The target was a Kazal-type serine protease inhibitor domain-containing protein from Cyclobacteriaceae.

Target sequence: MISLVFVSLLFFQCQEEQKPHDCIDQSKINDYGACYDIFAPVCGCDGNTYSNDCYAQNAGVLSFTQGACSEKN

Starting antibody Fv, numbered sequentially along each chain: VH: EVQLQQSGAELVRPGASVKLSCTASGFTITKYYIHWVKQRPEQGLEWIGRIRPGRGGTRYAPKFQDKATITADTSSNTAYLQLSSLTSEDTAVYYCTRSGIYTPPILDYWGQGTTLTVSS VL: DIQMTQTTSSLSASLGDRVTISCRASQDIKKAVNWYQQKPDGTVKLLIYYTSSLQSGVPSRFSGSGSGTDYSLTISNLEQEDIATYFCQQYFDGVYTFGGGTKLEIK

A model of the two together, with the target as the first chain:
Amino acid sequence: MISLVFVSLLFFQCQEEQKPHDCIDQSKINDYGACYDIFAPVCGCDGNTYSNDCYAQNAGVLSFTQGACSEKN
Amino acid sequence: EVQLQQSGAELVRPGASVKLSCTASGFTITKYYIHWVKQRPEQGLEWIGRIRPGRGGTRYAPKFQDKATITADTSSNTAYLQLSSLTSEDTAVYYCTRSGIYTPPILDYWGQGTTLTVSS
Amino acid sequence: DIQMTQTTSSLSASLGDRVTISCRASQDIKKAVNWYQQKPDGTVKLLIYYTSSLQSGVPSRFSGSGSGTDYSLTISNLEQEDIATYFCQQYFDGVYTFGGGTKLEIK
Repeated sequence: MISLVFVSLLFFQCQEEQKPHDCIDQSKINDYGACYDIFAPVCGCDGNTYSNDCYAQNAGVLSFTQGACSEKN
Repeated sequence: EVQLQQSGAELVRPGASVKLSCTASGFTITKYYIHWVKQRPEQGLEWIGRIRPGRGGTRYAPKFQDKATITADTSSNTAYLQLSSLTSEDTAVYYCTRSGIYTPPILDYWGQGTTLTVSS
Repeated sequence: DIQMTQTTSSLSASLGDRVTISCRASQDIKKAVNWYQQKPDGTVKLLIYYTSSLQSGVPSRFSGSGSGTDYSLTISNLEQEDIATYFCQQYFDGVYTFGGGTKLEIK
């Protein structure tokens, strides 16, 4: 009983703490949104480079960093 | 396999209009920008504009804003380039090509080109 | 508007040579440069995107480099199939501008 309870608590806590959220939120995809077209690339949490922050947001990307993915160390 | 099949060669008179077609297979055009590119031997490649099919949103190079109209028919998976008030300067090969919408605009697949000749 | 200049309009080289094709932008374009190959039959193919990224299926003898206003395409170990015209293209401002092209011939 103690061994099974510890394993269950470890799995629950590890899964909650380490479980990554989905990078693309389907409910945030916006096919209607207009974006400016200046190239100012961002690297999405999905590993894709987006043309700018507006395009990343309209693709449903939940987090991104400045710069193209190829420029990350 | 991704393909862009363009309509056949056109011979037209000055002052007329023409409508060129570009039919996609292997993908759904509503998932991409469809672009048109003009090529004259002495001018090289010139980007005309693009469309987001289904939305109708277009963007044109300034030079072509009063010359070109880009449309699409999503039910036939086809994009169109209409050119108006034709002159000899419009004699060229016209390509259609595609890019992603959200990612950097890489023109990764090109149609075979359509030759337009404007001649009296 | 942004202009792309390829000052060399034609180039001759021998099989096995290394050639570099240059492209200059009229302003900083933040590496927003693609390179295309057009074969004599009119077929157009993407080679390089975002200055230096190699498109899938393109031989590794093709490479790109540059920053700011100055960009180049390098072809190492030239092969007969590399007879083509090469175009740079910028996409920084949402109006895609091509260079005038560099025609490569093999002696």

All structures and effects described here were computed, so every verdict rests on a prediction rather than an assay.

## Trial 1: heavy 102

Heavy p.Tyr102Arg, in CDR-H3, ranked far lower than the starting design and was dropped. The tyrosine had rested against target Tyr50, Tyr55, Asn58 and Ala59, with a hydrogen bond to target Asp31 and a backbone-to-backbone bond to target Ser51. With arginine, the complex could not be modelled reliably, so no new contacts could be read. A flexible, charged side chain was probably a poor substitute for a ring on this partly aromatic surface.

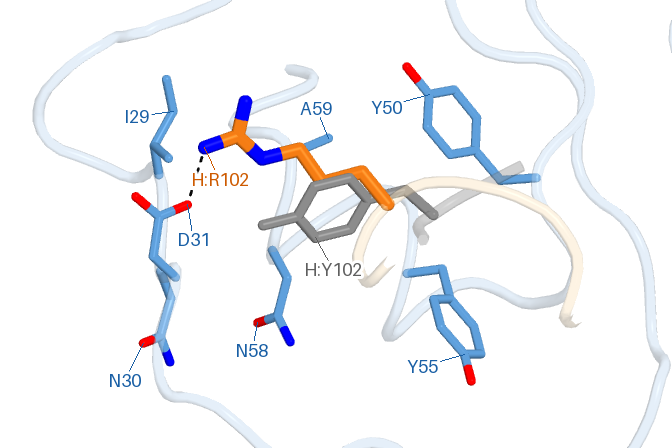
Heavy p.Tyr102Arg near target Asp31, Tyr50, Tyr55, Asn58 and Ala59, with the old side chain gray, the new one orange and target residues blue. Here and below, any dashes link polar atoms that lie close in one sampled model; only those that persist from model to model count as bonds in the text.

## Trial 2: heavy 54 and 55

Heavy p.Gly54Ile + p.Arg55Asn, in CDR-H2, came out ahead in the prediction and became the running best. Heavy Gly54 had made no lasting contact, whereas isoleucine lay against target Asp31 and Tyr32. Heavy Arg55 had covered those same residues and formed a salt bridge with the aspartate, but asparagine only grazed them.

Nearby, heavy Arg52 exchanged its own salt bridge to target Asp31 for a hydrogen bond to the backbone of target Gly33, and heavy Ile101 met target Tyr55. The design thus improved despite losing two salt bridges, suggesting that close fit could replace charge pairing at this loop. Neither change could be credited alone.

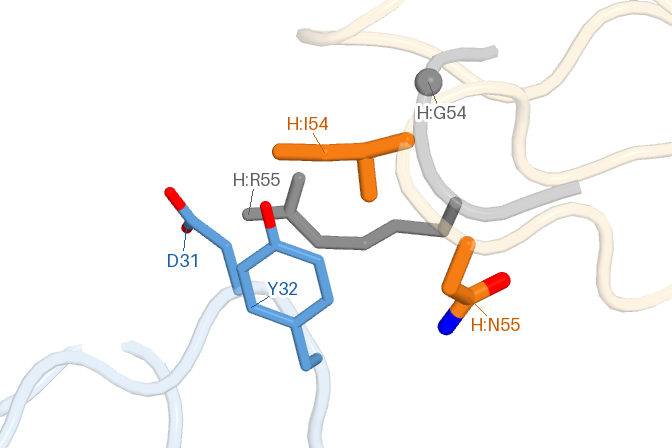
Heavy p.Gly54Ile + p.Arg55Asn beside target Asp31 and Tyr32.

## Trial 3: heavy 55 and 100, light 92

Heavy p.Asn55Gln + heavy p.Gly100Pro + light p.Phe92Tyr was predicted to strengthen binding, and all three changes were carried forward. Glutamine, one methylene longer than asparagine, leaned on target Tyr32 and formed hydrogen bonds to the backbone of target Tyr32 and Gly33, although these bonds did not persist in later models.

Heavy position 100 had no regular contact before or after; proline may have stiffened CDR-H3, where heavy Thr103 now touched target Tyr50. In CDR-L3, light Tyr92 did what phenylalanine had done, covering target Ile38 and Phe39 and bonding backbone to backbone with the latter. The gain could not be divided among the three.

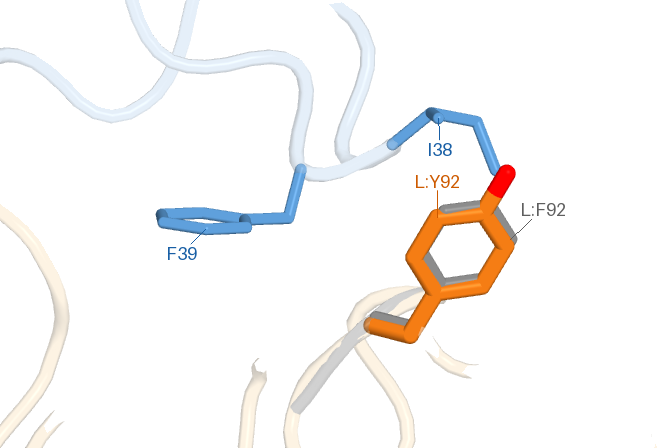
Light p.Phe92Tyr beside target Ile38 and Phe39.

## Trial 4: heavy 54

Heavy p.Ile54Leu was predicted to be harmless but brought no gain, so isoleucine stayed. Leucine occupied the same spot against target Asp31 and Tyr32, while neighbouring heavy Gln55 lost its contact with that tyrosine. The two isomers have similar bulk, and the site seemed indifferent to where the side chain branched.

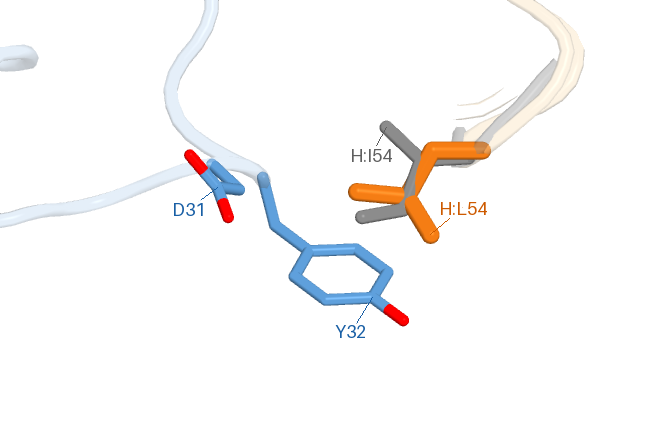
Heavy p.Ile54Leu next to target Asp31 and Tyr32.

## Trial 5: heavy 104

With heavy p.Pro104Ile, in CDR-H3, the design ranked higher and became the running best. Proline had contacted target Phe39, Thr49 and Tyr50. Isoleucine gave up the last of these but added a backbone-to-backbone hydrogen bond with target Thr49, which lies in a strand. On either side, heavy Thr103 gained contact with target Thr49 and heavy Pro105 with target Phe39.

Proline has no backbone NH and restricts the shape of a loop. Isoleucine probably allowed the loop to pair with the target strand while still presenting a nonpolar side chain to the phenylalanine ring.

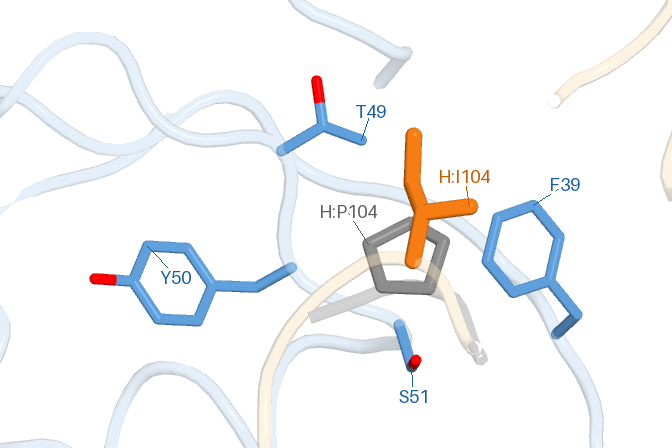
Heavy p.Pro104Ile among target Phe39, Thr49, Tyr50 and Ser51.

## Trial 6: heavy 55 and 104

Heavy p.Gln55Asn + p.Ile104Pro came out behind in the prediction and was discarded. Both changes restored earlier residues. Asparagine only skimmed target Asp31 and Tyr32, where glutamine had rested on the tyrosine. Proline recovered its contact with target Tyr50 but lost the backbone bond to target Thr49, and the contacts recently gained by heavy Thr103 and Pro105 vanished. Since trial 5 had isolated position 104, proline plausibly explained at least part of the decline.

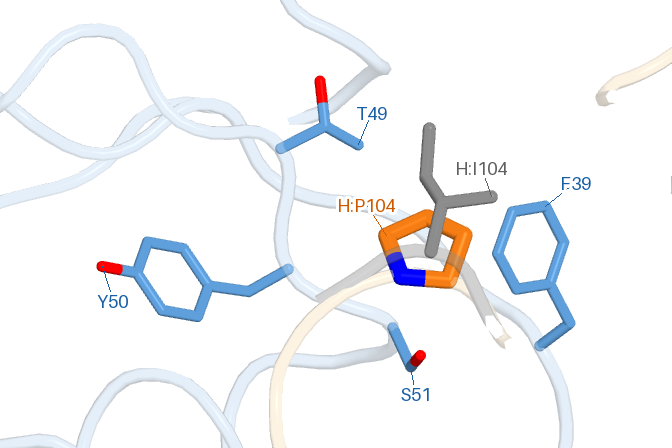
Heavy p.Ile104Pro with target Phe39, Thr49, Tyr50 and Ser51.

## Trial 7: heavy 104

Heavy p.Ile104Gly was predicted to be very harmful, and the running best was retained. The contacts with target Phe39 and Thr49 disappeared, backbone bond included, and glycine merely brushed target Ser51 and Tyr55. The losses spread: heavy Ile54 left target Asp31, heavy Thr103 left target Tyr50, and heavy Pro105 left target Phe39.

Glycine has a backbone NH, so that group alone was evidently not enough. A nonpolar side chain, which both proline and isoleucine supplied, seemed necessary to seat the loop, and glycine's flexibility may have added to the cost.

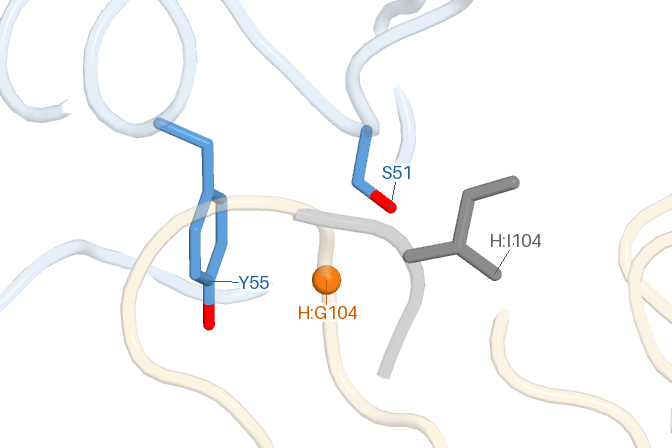
Heavy p.Ile104Gly near target Ser51 and Tyr55, with the old binder laid onto the new pose.

## Trial 8: heavy 54

The ranking hardly moved with heavy p.Ile54Asn, which was not adopted. Asparagine replaced isoleucine's packing against target Asp31 and Tyr32 with a hydrogen bond to the backbone of the aspartate. Together with the leucine result, this suggested that the target loop accepted either nonpolar cover or a polar partner for its backbone.

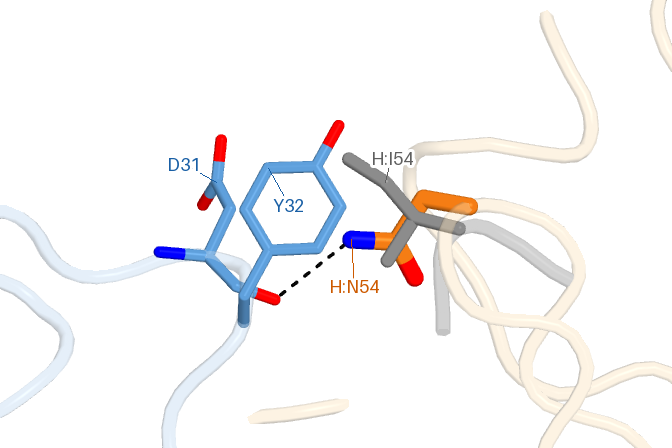
Heavy p.Ile54Asn alongside target Asp31 and Tyr32.

## Trial 9: light 50

Light p.Tyr50Thr, in CDR-L2, was predicted to weaken binding, so tyrosine was kept. It had spanned target Phe39, Ala68 and Glu71, forming a hydrogen bond to the glutamate. Threonine touched only the phenylalanine; it also carries a hydroxyl, but on a much shorter side chain.

The effect extended to CDR-H3, where heavy Ile104 and Pro105 both lost target Phe39 and the backbone bond to target Thr49 broke. The light-chain ring therefore seemed to support the heavy-chain loop's fit as well as making contacts of its own.

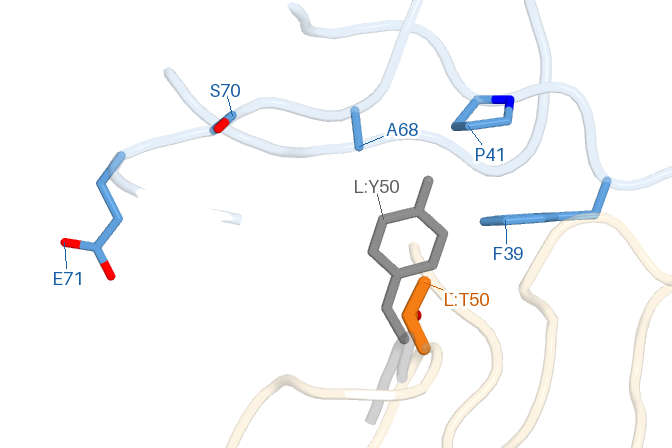
Light p.Tyr50Thr with target Phe39, Pro41, Ala68, Ser70 and Glu71.

## Trial 10: heavy 52 and 55, light 92

Heavy p.Arg52Asn + heavy p.Gln55Asn + light p.Tyr92Leu finished about level in the prediction, leaving the running best in place. Heavy Arg52 had bonded to the backbone of target Asp31 and Gly33, whereas asparagine scarcely reached the aspartate. This time heavy Asn55 kept glutamine's contact with target Tyr32 and added a bond to its backbone, perhaps offsetting that loss.

Light Leu92 no longer packed against target Ile38 and Phe39 but preserved the backbone bond to the latter. In this combination, neither the arginine nor the aromatic ring appeared essential.

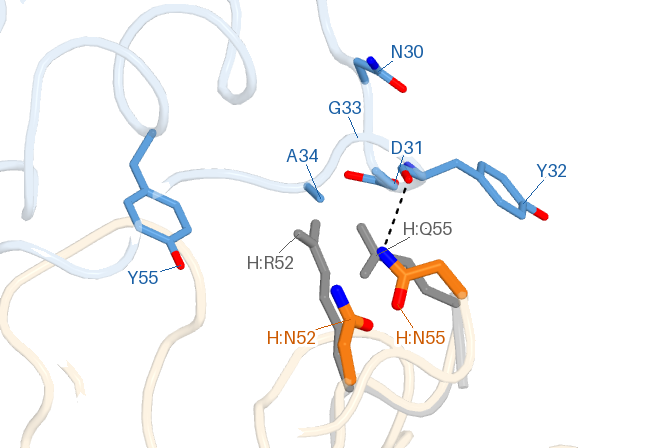
Heavy p.Arg52Asn + p.Gln55Asn near target Asp31, Tyr32 and Gly33.

## Trial 11: heavy 59 and light 92

Heavy p.Arg59Ile + light p.Tyr92Val was predicted to be neutral and was not carried forward. Isoleucine removed a CDR-H2 salt bridge to target Asp37 and made only glancing contact in its place. Heavy Arg50, the aspartate's other partner, remained and may have sufficed. Valine, like leucine, lost the ring's contacts with target Ile38 and Phe39 while keeping the backbone bond. Light position 92 thus seemed to contribute mainly through its main chain.

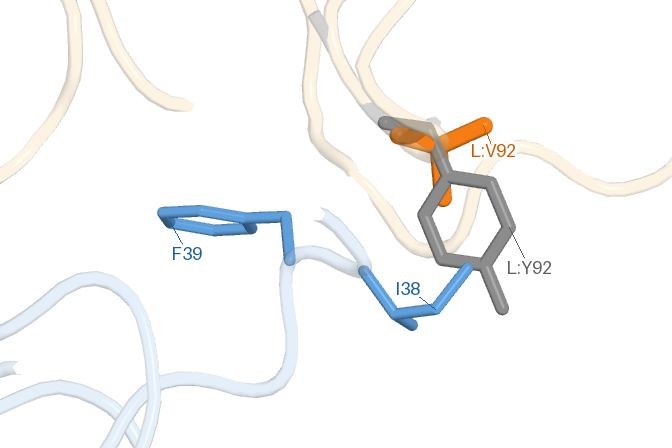
Light p.Tyr92Val beside target Ile38 and Phe39.

## Trial 12: heavy 101

Heavy p.Ile101Met, in CDR-H3, ranked about the same as the running best, which stood. Isoleucine had rested on target Tyr55, and the longer, more flexible methionine lay against target Asp31 instead. Heavy Lys31 gained a salt bridge to that aspartate, and heavy Tyr102 a hydrogen bond to the backbone of target Asn30. These additions brought no net benefit, possibly because they only balanced the lost contact.

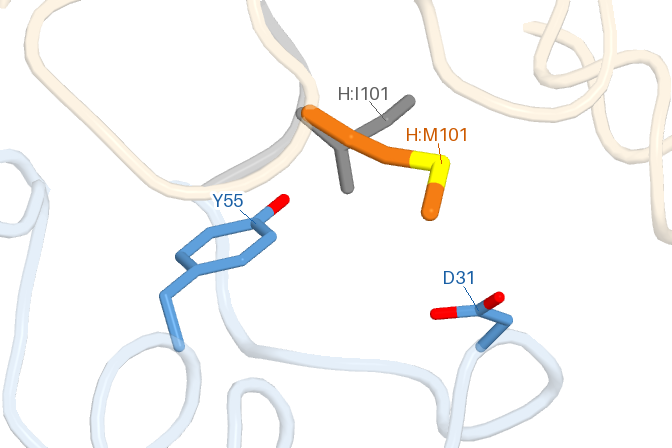
Heavy p.Ile101Met with target Asp31 and Tyr55.

## Trial 13: heavy 102 and 104, light 91

Heavy p.Tyr102Met + heavy p.Ile104Asn + light p.Tyr91Ala fell far behind in the prediction and was rejected. Methionine kept the tyrosine's packing and its backbone bond to target Ser51, losing only the hydrogen bond to target Asp31. Heavy Asn104 lost isoleucine's backbone bond to target Thr49 and sat only loosely near target Phe39, Thr49 and Ser51. In CDR-L3, light Ala91 hardly touched target Phe39, which the tyrosine had packed against.

Two side chains had thus withdrawn from the same phenylalanine. That offered a plausible explanation, consistent with the glycine result, although no change was isolated.

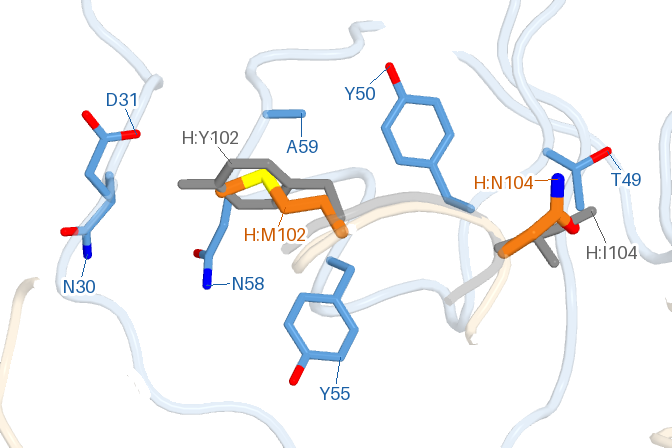
Heavy p.Tyr102Met + p.Ile104Asn near target Asp31, Thr49, Tyr50, Tyr55, Asn58 and Ala59.

## Trial 14: heavy 50 and 102, light 91

Heavy p.Arg50Asn + heavy p.Tyr102Phe + light p.Tyr91Arg made little difference to predicted binding, and none of the three was kept. Heavy Asn50, in CDR-H2, lost the salt bridge to target Asp37 and found no stable partner. Light Arg91 traded contact with target Phe39 for a hydrogen bond to that aspartate's backbone, which may have compensated.

Heavy Phe102 retained all the tyrosine's contacts except the hydrogen bond to target Asp31. The hydroxyl therefore looked dispensable, at least in this combination. Methionine had lost the same bond in trial 13, making that loss an unlikely sole cause of the large drop there.

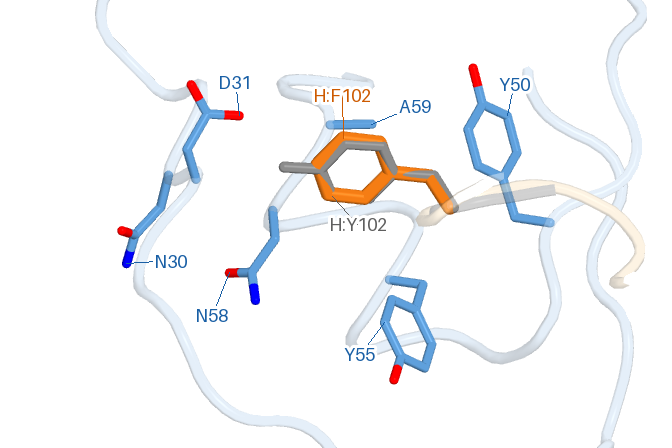
Heavy p.Tyr102Phe with target Asp31, Tyr50, Tyr55, Asn58 and Ala59.

## Trial 15: light 93

For light p.Asp93Met, in CDR-L3, the prediction was essentially unchanged, and aspartate stayed. Both side chains sat at the fringe of target Asp37 and Ile38. Removing a negative charge near a target aspartate might have helped, but the position was probably too peripheral for its chemistry to matter.

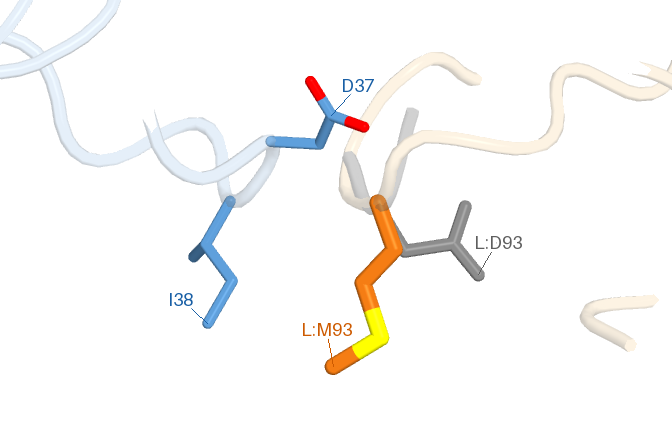
Light p.Asp93Met near target Asp37 and Ile38.

## The resulting design

The best design overall was the one from trial 5, carrying heavy p.Gly54Ile + p.Arg55Gln + p.Gly100Pro + p.Pro104Ile and light p.Phe92Tyr. It ranked far higher than the start, and its interface was predicted with confidence.

Final sequences: VH: EVQLQQSGAELVRPGASVKLSCTASGFTITKYYIHWVKQRPEQGLEWIGRIRPIQGGTRYAPKFQDKATITADTSSNTAYLQLSSLTSEDTAVYYCTRSPIYTIPILDYWGQGTTLTVSS VL: DIQMTQTTSSLSASLGDRVTISCRASQDIKKAVNWYQQKPDGTVKLLIYYTSSLQSGVPSRFSGSGSGTDYSLTISNLEQEDIATYFCQQYYDGVYTFGGGTKLEIK

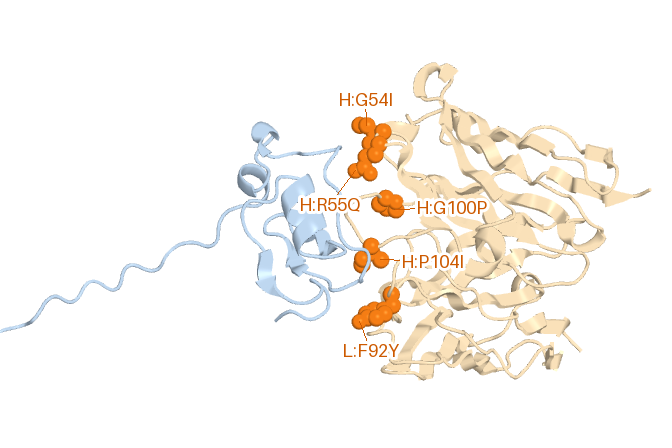
The whole final complex, with the target pale blue, the binder pale orange and side chains that differ from the start as orange spheres.

## What the predictions favored

The predictions favored a CDR-H3 that bonded to the backbone of target Thr49 and Ser51 while covering the surfaces nearby. Heavy 102 did best with an aromatic ring against target Tyr50, Tyr55, Asn58 and Ala59. Heavy 104 did best with isoleucine, nonpolar and able to pair with the strand. Target Phe39 was a shared anchor, surrounded by heavy Ile104 and Pro105 and light Ala32, Tyr50, Tyr91 and Tyr92. Of these, light 50 favored tyrosine, long enough to reach target Ala68 and Glu71.

The edges were more forgiving. Heavy 54 accepted isoleucine, leucine or asparagine, light 92 accepted aromatic or aliphatic residues with its backbone bond intact, and heavy 101 and light 93 tolerated methionine. Either salt bridge to target Asp37 could be lost in the combinations tried, though both were never removed together.

The changes to avoid, by these predictions, were arginine at heavy 102, glycine or a return to proline at heavy 104, shortening light 50 to threonine, and combinations that stripped several side chains away from target Phe39.